The target is a probable molybdenum cofactor guanylyltransferase, with this sequence: METLTTFILCGGKSSRMQSEKGLVLFQHKPFIEHIIQAILPITEQIKLITASKEYDYLPYEKIPDLVLDKGPLGGIYTALSHSETEFNLILSCDIPLISTELLQELISKHTEEAGITVFASESKTHPLIGIYSKKILPIIKSAIEADELKMMDLLAKVPHQILNIEESENFHLTNINSADELNDLNINLS

The starting design was a 66-residue minibinder: LSDIKLNKAQAELVVEYIRRNPRLRKYARYWEKGVAGFSDRVGEHLLRFARFVGVAPEIRELLRRN

The predicted pose of the binder on its target:
């Protein structure tokens, strides 16, 4: 029996969006619900890294950040500290287009030697769509203590695996961080 | 369901529906605890959950009958 714990990072508020990023609507459904629906065919072991009570309608464990103001790295630290599984799927809450098929590919192709496994296309690496090993927790803790919060810097410090994808697949990994980006997405899909 | 405001008795009916539904019964304990300390916020979240799991029409019919 293979176990994998999934953590959705629901922290942080966009200065360009009013409230919780995970509750921004796309096609009449919150971002986080799109993401959960993509995960559910794979696993029901889903946990939310958040202190917000707005997610209480979702029957998944909510875990507040262990460290404040440390960006997504603080959320990953919290997830790996909490987790009882060696490998953990880490997802940001601003990827409403994520597909079950890409998540299945990530899980099937990751190697146990890698501390971090992520997708990359020609144009972009996606560190907040990845599999993270608990074994890198000490490196993450040191980076937080040194206030070295850049995700690409962390990636450079650990054994990692890059899964190359075609640029056409990059659509499913799109981060939506502004009202303009959301509006463009709605226009293009109508 | 956004046009419905549950009272506690109605919320207990919804939890019983969740308990009896084989697909949803794993969530019953979560909502039993919430409804024990019932408030308008708990009722609102229970209806949002029903929409999330795709049983909004069934819940509307359940409440109409009772």
């Amino acid at each position: 029996m293979e176990t994998l714990t999934t953590f959705i990072l629901c922290g942080g508020k966009s200065s360009r969006m009013q409230s919780e990023k995970g509750l921004v609507l796309f096609q009449h459904k919150p971002f986080i619900e799109h993401i959960i629906q993509a995960i559910l065919p794979i696993t029901e072991q889903i946990k939310l890294i958040t202190a917000s009570k707005e997610y209480d309608y979702l029957p998944y464990e909510k875990i507040p950040d262990l460290v404040l103001d440390k960006g997504p790295l603080g959320g990953i630290y919290t997830a790996l500290s909490h987790s009882e599984t060696e490998f953990n799927l880490i997802l940001s809450c601003d990827i409403p287009l994520i597909s079950t098929e890409l998540l299945q590919e990530l899980i099937s192709k990751h190697t146990e030697e890698a501390g971090i496994t992520v997708f990359a296309s020609e144009s972009k690496t996606h560190p907040l769509i990845g599999i993270y090993s608990k074994k890198i927790l000490p490196i993450i803790k040191s980076a937080i203590e040194a206030d070295e919060l850049k995700m690409m810097d962390l990636l450079a410090k650990v054994p990692h695996q890059i899964l190359n994808i075609e640029e056409s697949e990059n659509f499913h990994l799109t981060n939506i961080n502004s009202a303009d980006e959301l509006n463009d997405l709605n226009i293009n899909l109508s | 369901l956004s046009d419905i405001k549950l009272n506690k008795a109605q919320a207990e009916l919804v939890v019983e529906y969740i308990r009896r539904n084989p697909r949803l019964r794993k969530y019953a304990r979560y909502w039993e605890k919430g409804v024990a300390g019932f408030s308008d916020r708990v009722g609102e979240h229970l209806l949002r959950f029903a929409r999330f799991v795709g049983v909004a029409p069934e819940i509307r019919e359940l409440l109409r009958r009772n």

The site on the target combined helical residues, among them Glu33, Ile36, Lys53, Glu54 and Asp56, with the loop residues Glu44, Tyr57, Leu58, Pro59, Tyr60 and Lys62. It offered a largely nonpolar stretch from Tyr57 to Tyr60, accompanied by charged groups, most of them acidic. The binder faced it with Lys26, Tyr27, Tyr30 and Trp31 from helix 2, and with Arg41, His45, Arg48, Phe49 and Phe52 from helix 3. All structures and outcomes described here were computed, and none was measured.

## Variant 1: p.Phe52Leu

With p.Phe52Leu, in helix 3, the protein was expected to be a much weaker binder than the starting design. The phenyl ring had rested against target Glu33, Ile36, Leu58 and Tyr60, bridging a helix and a loop. The leucine variant could not be placed reliably on the target, so its contacts were unknown. Leucine is hydrophobic but smaller and not flat, and it may have been unable to span that surface.

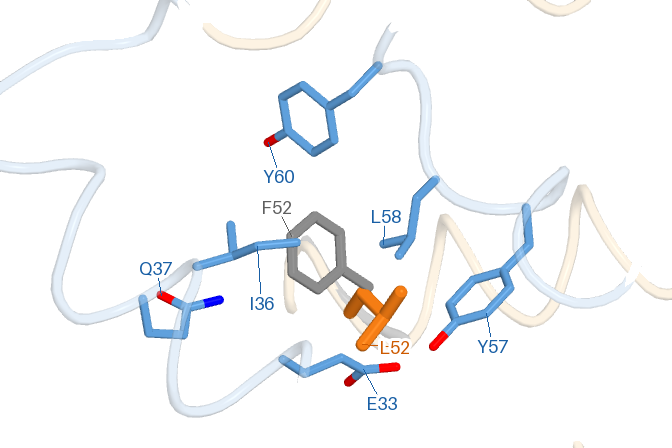
The p.Phe52Leu variant laid onto the earlier design's pose, with the old side chain in gray, the new one in orange, and target Glu33, Ile36, Gln37, Tyr57, Leu58 and Tyr60 in blue. Only one of the repeated predictions is pictured each time, with dashes for its possible hydrogen bonds; the text goes by what most predictions agree on, which may be fewer bonds.

## Variant 2: p.Phe49Leu

The same exchange one helical turn earlier, p.Phe49Leu, was also expected to give a far weaker binder. Binder Phe49 had lain against target Pro59, and with leucine there was no dependable model of the complex. Aromatic faces pair well with proline, whose ring hydrogens can point into the π electrons. Losing that pairing was a plausible cause.

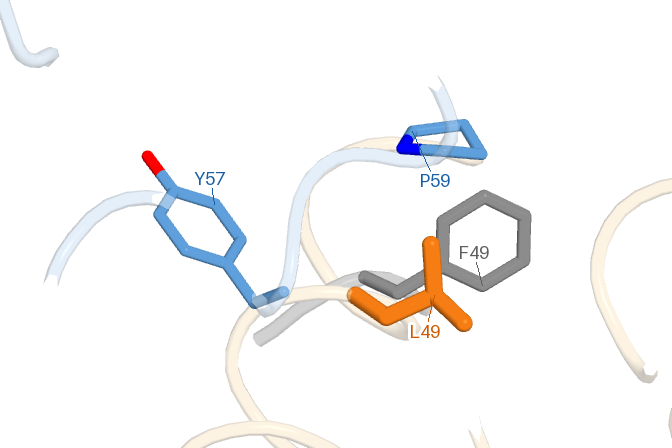
The p.Phe49Leu mutation beside target Tyr57 and Pro59.

## Variant 3: p.Arg48Phe

Next came p.Arg48Phe, again in helix 3, and the prediction was a much weaker binder. The arginine had leaned on target Tyr57, whereas the variant had no trustworthy bound position. A phenyl ring might seem a natural partner for tyrosine, but it lacks arginine's reach, flexibility and positive charge, any of which could have mattered near target Glu54.

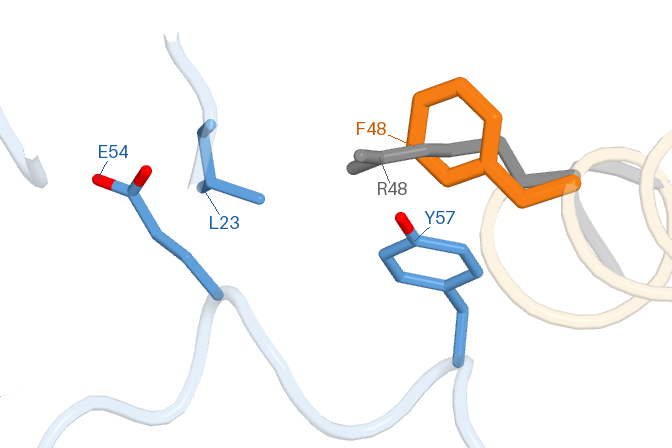
The p.Arg48Phe variant superimposed on the earlier pose, with target Leu23, Glu54 and Tyr57.

## Variant 4: p.Phe52Tyr

The p.Phe52Tyr variant was expected to be a far weaker binder than the start. It kept the ring that had met target Glu33, Ile36, Leu58 and Tyr60 and added only a hydroxyl, yet its placement became uncertain. That hydroxyl may have been crowded, or buried without a hydrogen-bond partner. An aromatic ring alone was apparently not enough at this position.

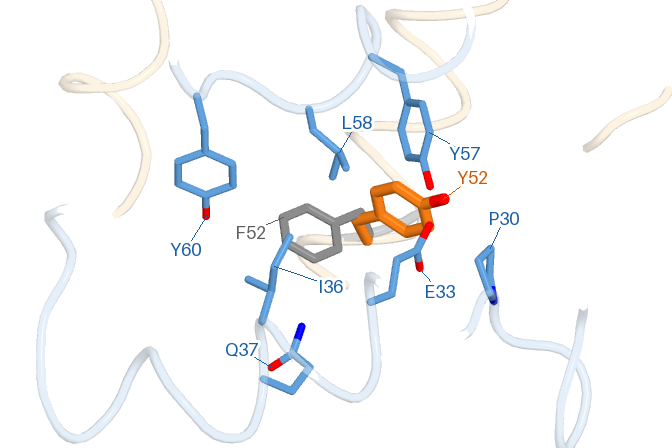
The p.Phe52Tyr variant overlaid on the earlier pose, among target Pro30, Glu33, Ile36, Gln37, Tyr57, Leu58 and Tyr60.

## Variant 5: p.Phe49Asn

Introducing p.Phe49Asn made for a much weaker predicted binder, so the starting sequence remained the working design. A short polar amide replaced the ring over target Pro59, and no convincing complex emerged. Asparagine offers little nonpolar surface and is costly to strip of water, which probably made it a poor cover for proline.

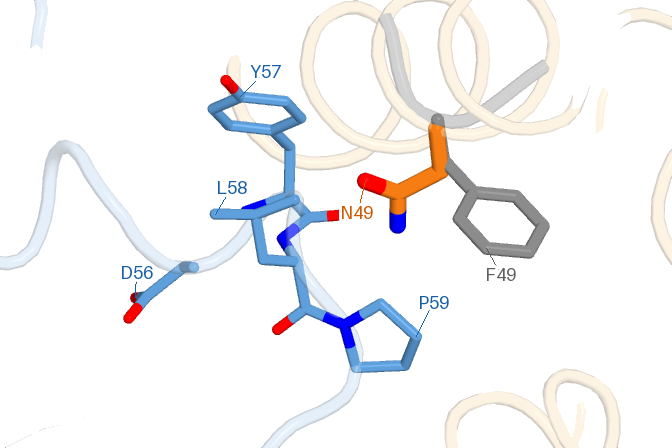
The p.Phe49Asn variant set onto the earlier pose, with target Asp56, Tyr57, Leu58 and Pro59.

## Variant 6: p.Arg41Glu

The charge reversal p.Arg41Glu, in helix 3, was expected to produce a much stronger binder. Arg41 had donated a hydrogen bond to the backbone of target Lys53, while the glutamate only grazed that residue. Elsewhere, binder Lys26 now packed against target Glu44, already its salt-bridge partner.

These modest changes in contact did not readily explain so large a gain. Electrostatics was one possibility: the binder was rich in arginine and lysine, and a negative charge here could have eased repulsion within the binder or with the side chain of target Lys53. This variant became the working design, and Glu41 was carried forward.

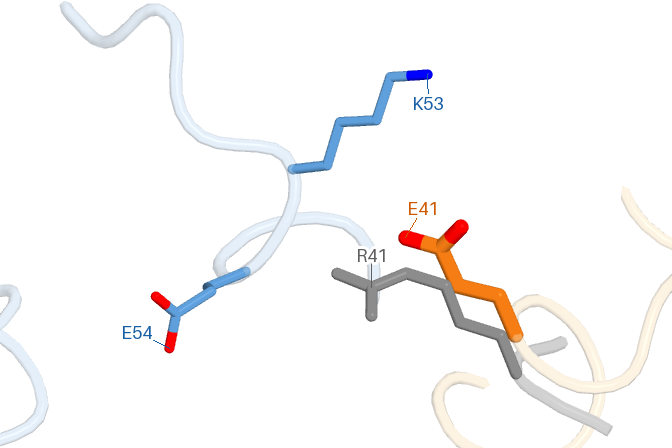
The p.Arg41Glu mutation near target Lys53 and Glu54.

## Variant 7: p.Tyr27Val

In helix 2, p.Tyr27Val left the expected binding about the same as that of the new working design. Valine still sat against target Pro59, as the tyrosine had, although packing was lost between binder Lys26 and target Glu44 and between binder His45 and target Glu54. A small hydrophobic group thus seemed sufficient for this contact with the proline. The working design kept Tyr27.

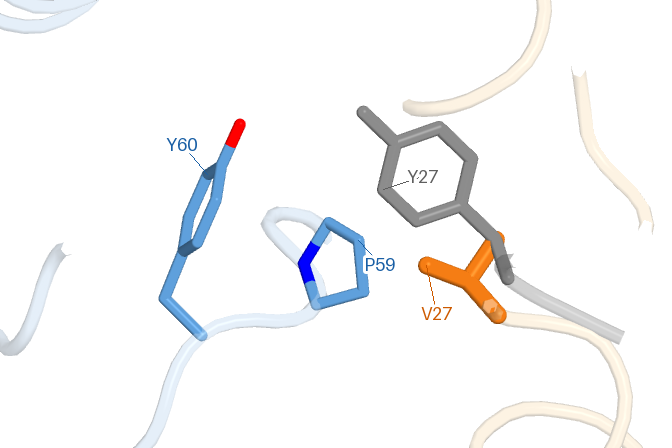
The p.Tyr27Val mutation with target Pro59 and Tyr60.

## Variant 8: p.Phe49Leu

Tried again, now alongside Glu41, p.Phe49Leu was expected to make a far weaker binder than the working design. This time the complex could be modelled. Leu49 gave up the contact with target Pro59 and merely brushed Tyr57. Binder Tyr30 lost its hydrogen bonds to target Lys62 and the Asp56 backbone, and binder Lys26 no longer packed against Glu44.

A new salt bridge from binder Arg51 to target Glu33, together with packing of binder Phe52 against target Tyr60, did not compensate. The losses along helix 2 suggested that the Phe49 ring helped to seat the neighbouring helix as well as its own.

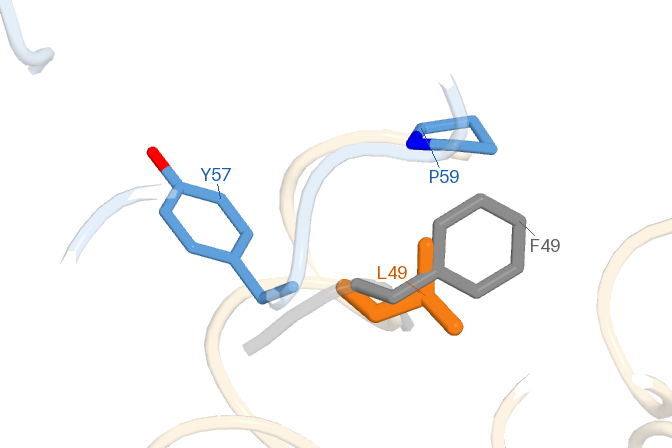
The p.Phe49Leu mutation in the Glu41 background, with target Tyr57 and Pro59.

## Variant 9: p.Phe52Val

For p.Phe52Val, the expectation was a much weaker binder. In the working design, Phe52 contacted target Glu33, Ile36 and Leu58, but the valine variant gave no reliable arrangement. Valine is shorter even than leucine, and its β-branching is unfavourable in a helix. With leucine and tyrosine also faring poorly, the site appeared to select closely for phenylalanine's size and nonpolar character.

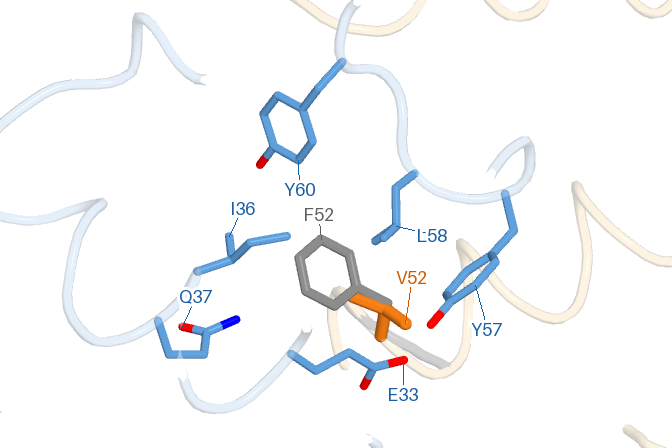
The p.Phe52Val variant laid over the earlier pose, with target Glu33, Ile36, Gln37, Tyr57, Leu58 and Tyr60.

## Variant 10: p.Phe49His

The variant carrying p.Phe49His was expected to be a far weaker binder. Its position on the target was too uncertain to say whether the imidazole took over the phenyl ring's contact with target Pro59. Histidine is flat and aromatic but smaller and much more polar, so the position probably needed hydrophobic area as well as a ring.

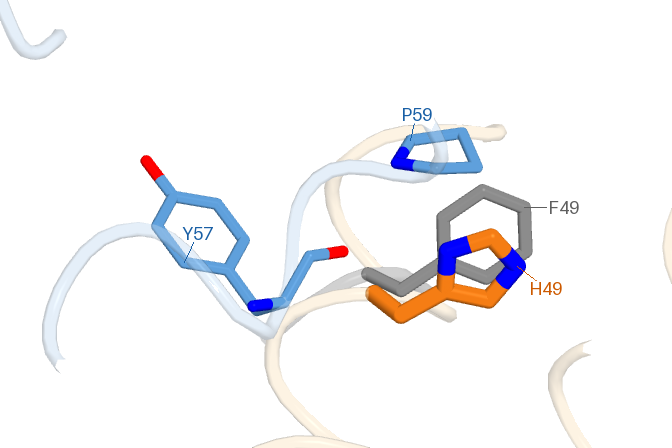
The p.Phe49His mutation next to target Tyr57 and Pro59.

## Variant 11: p.Lys26Tyr

With p.Lys26Tyr, in helix 2, the binder was expected to be neither appreciably stronger nor weaker. Tyrosine preserved the packing against target Glu44 but could not form lysine's salt bridge. The adjacent binder Tyr27 gained a hydrogen bond and packing with target Tyr60, while binder His45 lost contact with Glu54. Either these changes offset one another or the salt bridge contributed little, as is common for ion pairs exposed to water. Lys26 was retained.

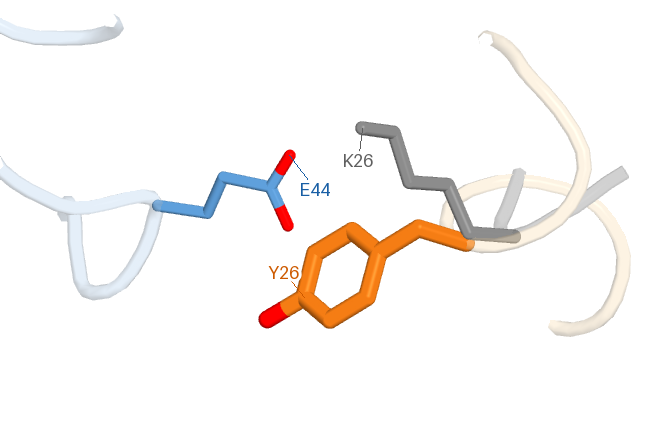
The p.Lys26Tyr mutation opposite target Glu44.

## Variant 12: p.Arg48Leu

Back in helix 3, p.Arg48Leu yielded what was expected to be a much weaker binder. Leucine still touched target Tyr57, but the binder shifted on the target, and its Lys26 and His45 lost their packing against Glu44 and Glu54, respectively. Contact with Tyr57 was evidently not the whole story. Since phenylalanine had also done badly, arginine's charge or length may have helped to set the binder's orientation.

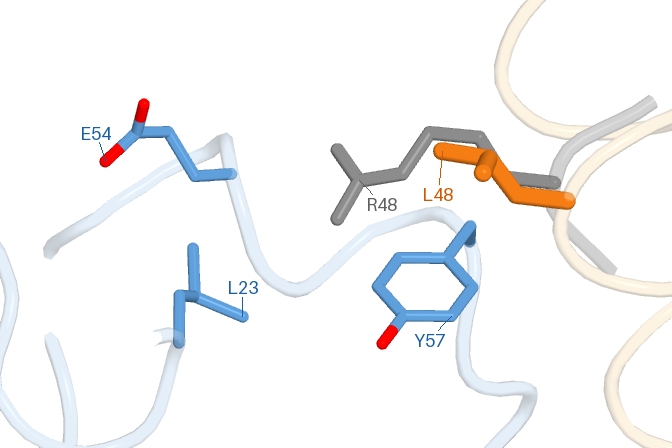
The p.Arg48Leu mutation with target Leu23, Glu54 and Tyr57.

## Variant 13: p.Leu6Ile

The mutation p.Leu6Ile was expected to give an essentially equivalent binder. The residue lay in a loop near the binder's N terminus, and neither side chain made a persistent contact with the target. Little effect was a reasonable result for an exchange of isomers away from the interface, and Leu6 stayed.

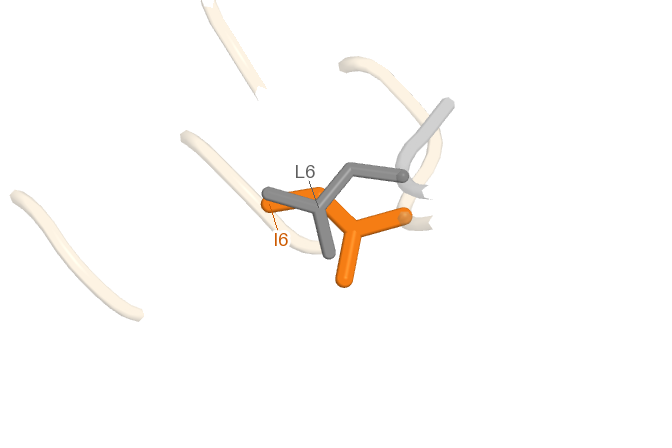
The p.Leu6Ile mutation, with no target residue near enough to be drawn.

## Variant 14: p.Phe49Ile

After p.Phe49Ile, the design was expected to be a far weaker binder. Where phenylalanine had covered target Pro59, isoleucine left no credible bound model to inspect. Aliphatic side chains, an amide and a polar ring had now all fallen short here, consistent with a need for a broad, flat, nonpolar face.

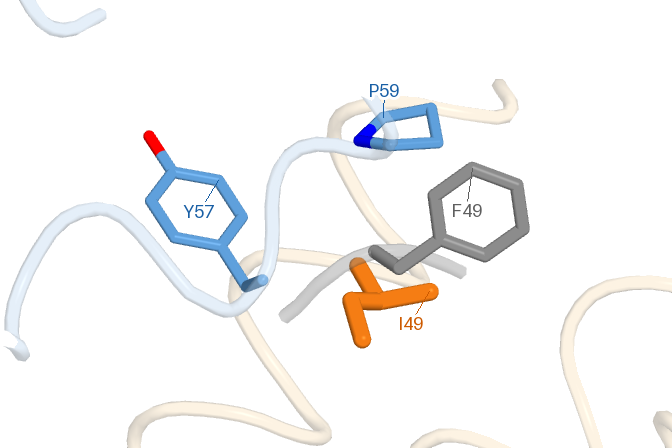
The p.Phe49Ile mutation alongside target Tyr57 and Pro59.

## Variant 15: p.Gly34Met

The helix 2 mutation p.Gly34Met was expected to make a stronger binder than the working design. Glycine had made no lasting contact with the target, and methionine reached just far enough to skim target Asp56. So light a touch hardly accounted for the gain. Methionine favours helices much more than glycine does, so it may have steadied the helix that presents binder Tyr27, Tyr30 and Trp31. The mutation was kept.

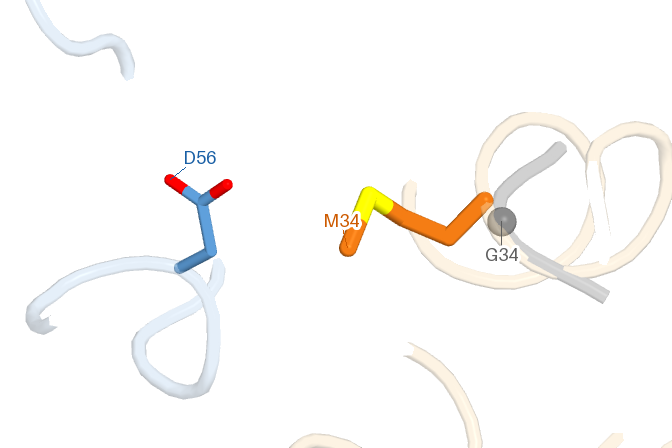
The p.Gly34Met mutation near target Asp56.

## The resulting design

The best design of the series carried p.Arg41Glu + p.Gly34Met and was expected to be a much stronger binder than the start, with a confidently predicted interface.

Its sequence was: LSDIKLNKAQAELVVEYIRRNPRLRKYARYWEKMVAGFSDEVGEHLLRFARFVGVAPEIRELLRRN

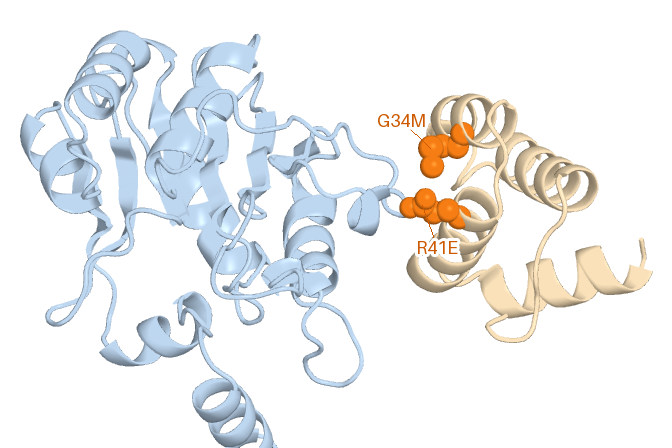
The whole final complex, with the target in pale blue, the binder in pale orange, and the side chains from p.Arg41Glu + p.Gly34Met as orange spheres.

## What this target wants from a binder

The predictions favoured a binder that gripped the target's Tyr57 to Tyr60 loop with two helices. The most demanding positions tested were on helix 3: phenylalanine at 49 against target Pro59, phenylalanine at 52 against Glu33, Ile36 and Leu58, and arginine at 48 against Tyr57. In the final model, binder Tyr30 also packed against target Leu58 and Pro59 and hydrogen-bonded to Lys62 and the backbone of Asp56 and Leu58. Binder Trp31 and His45 both met target Tyr57, with His45 also reaching Asp56 and the Lys53 backbone. Positions 30, 31 and 45 were never varied, so their importance rested on contacts alone.

There was more latitude at binder positions 26 and 27, which accepted tyrosine and valine, respectively. At the rim, the predictions preferred glutamate to arginine at 41 and methionine to glycine at 34, although neither made much direct contact. They argued most strongly against smaller or more polar side chains at 49 and 52, even a single added hydroxyl at 52, and against hydrophobic replacements for Arg48.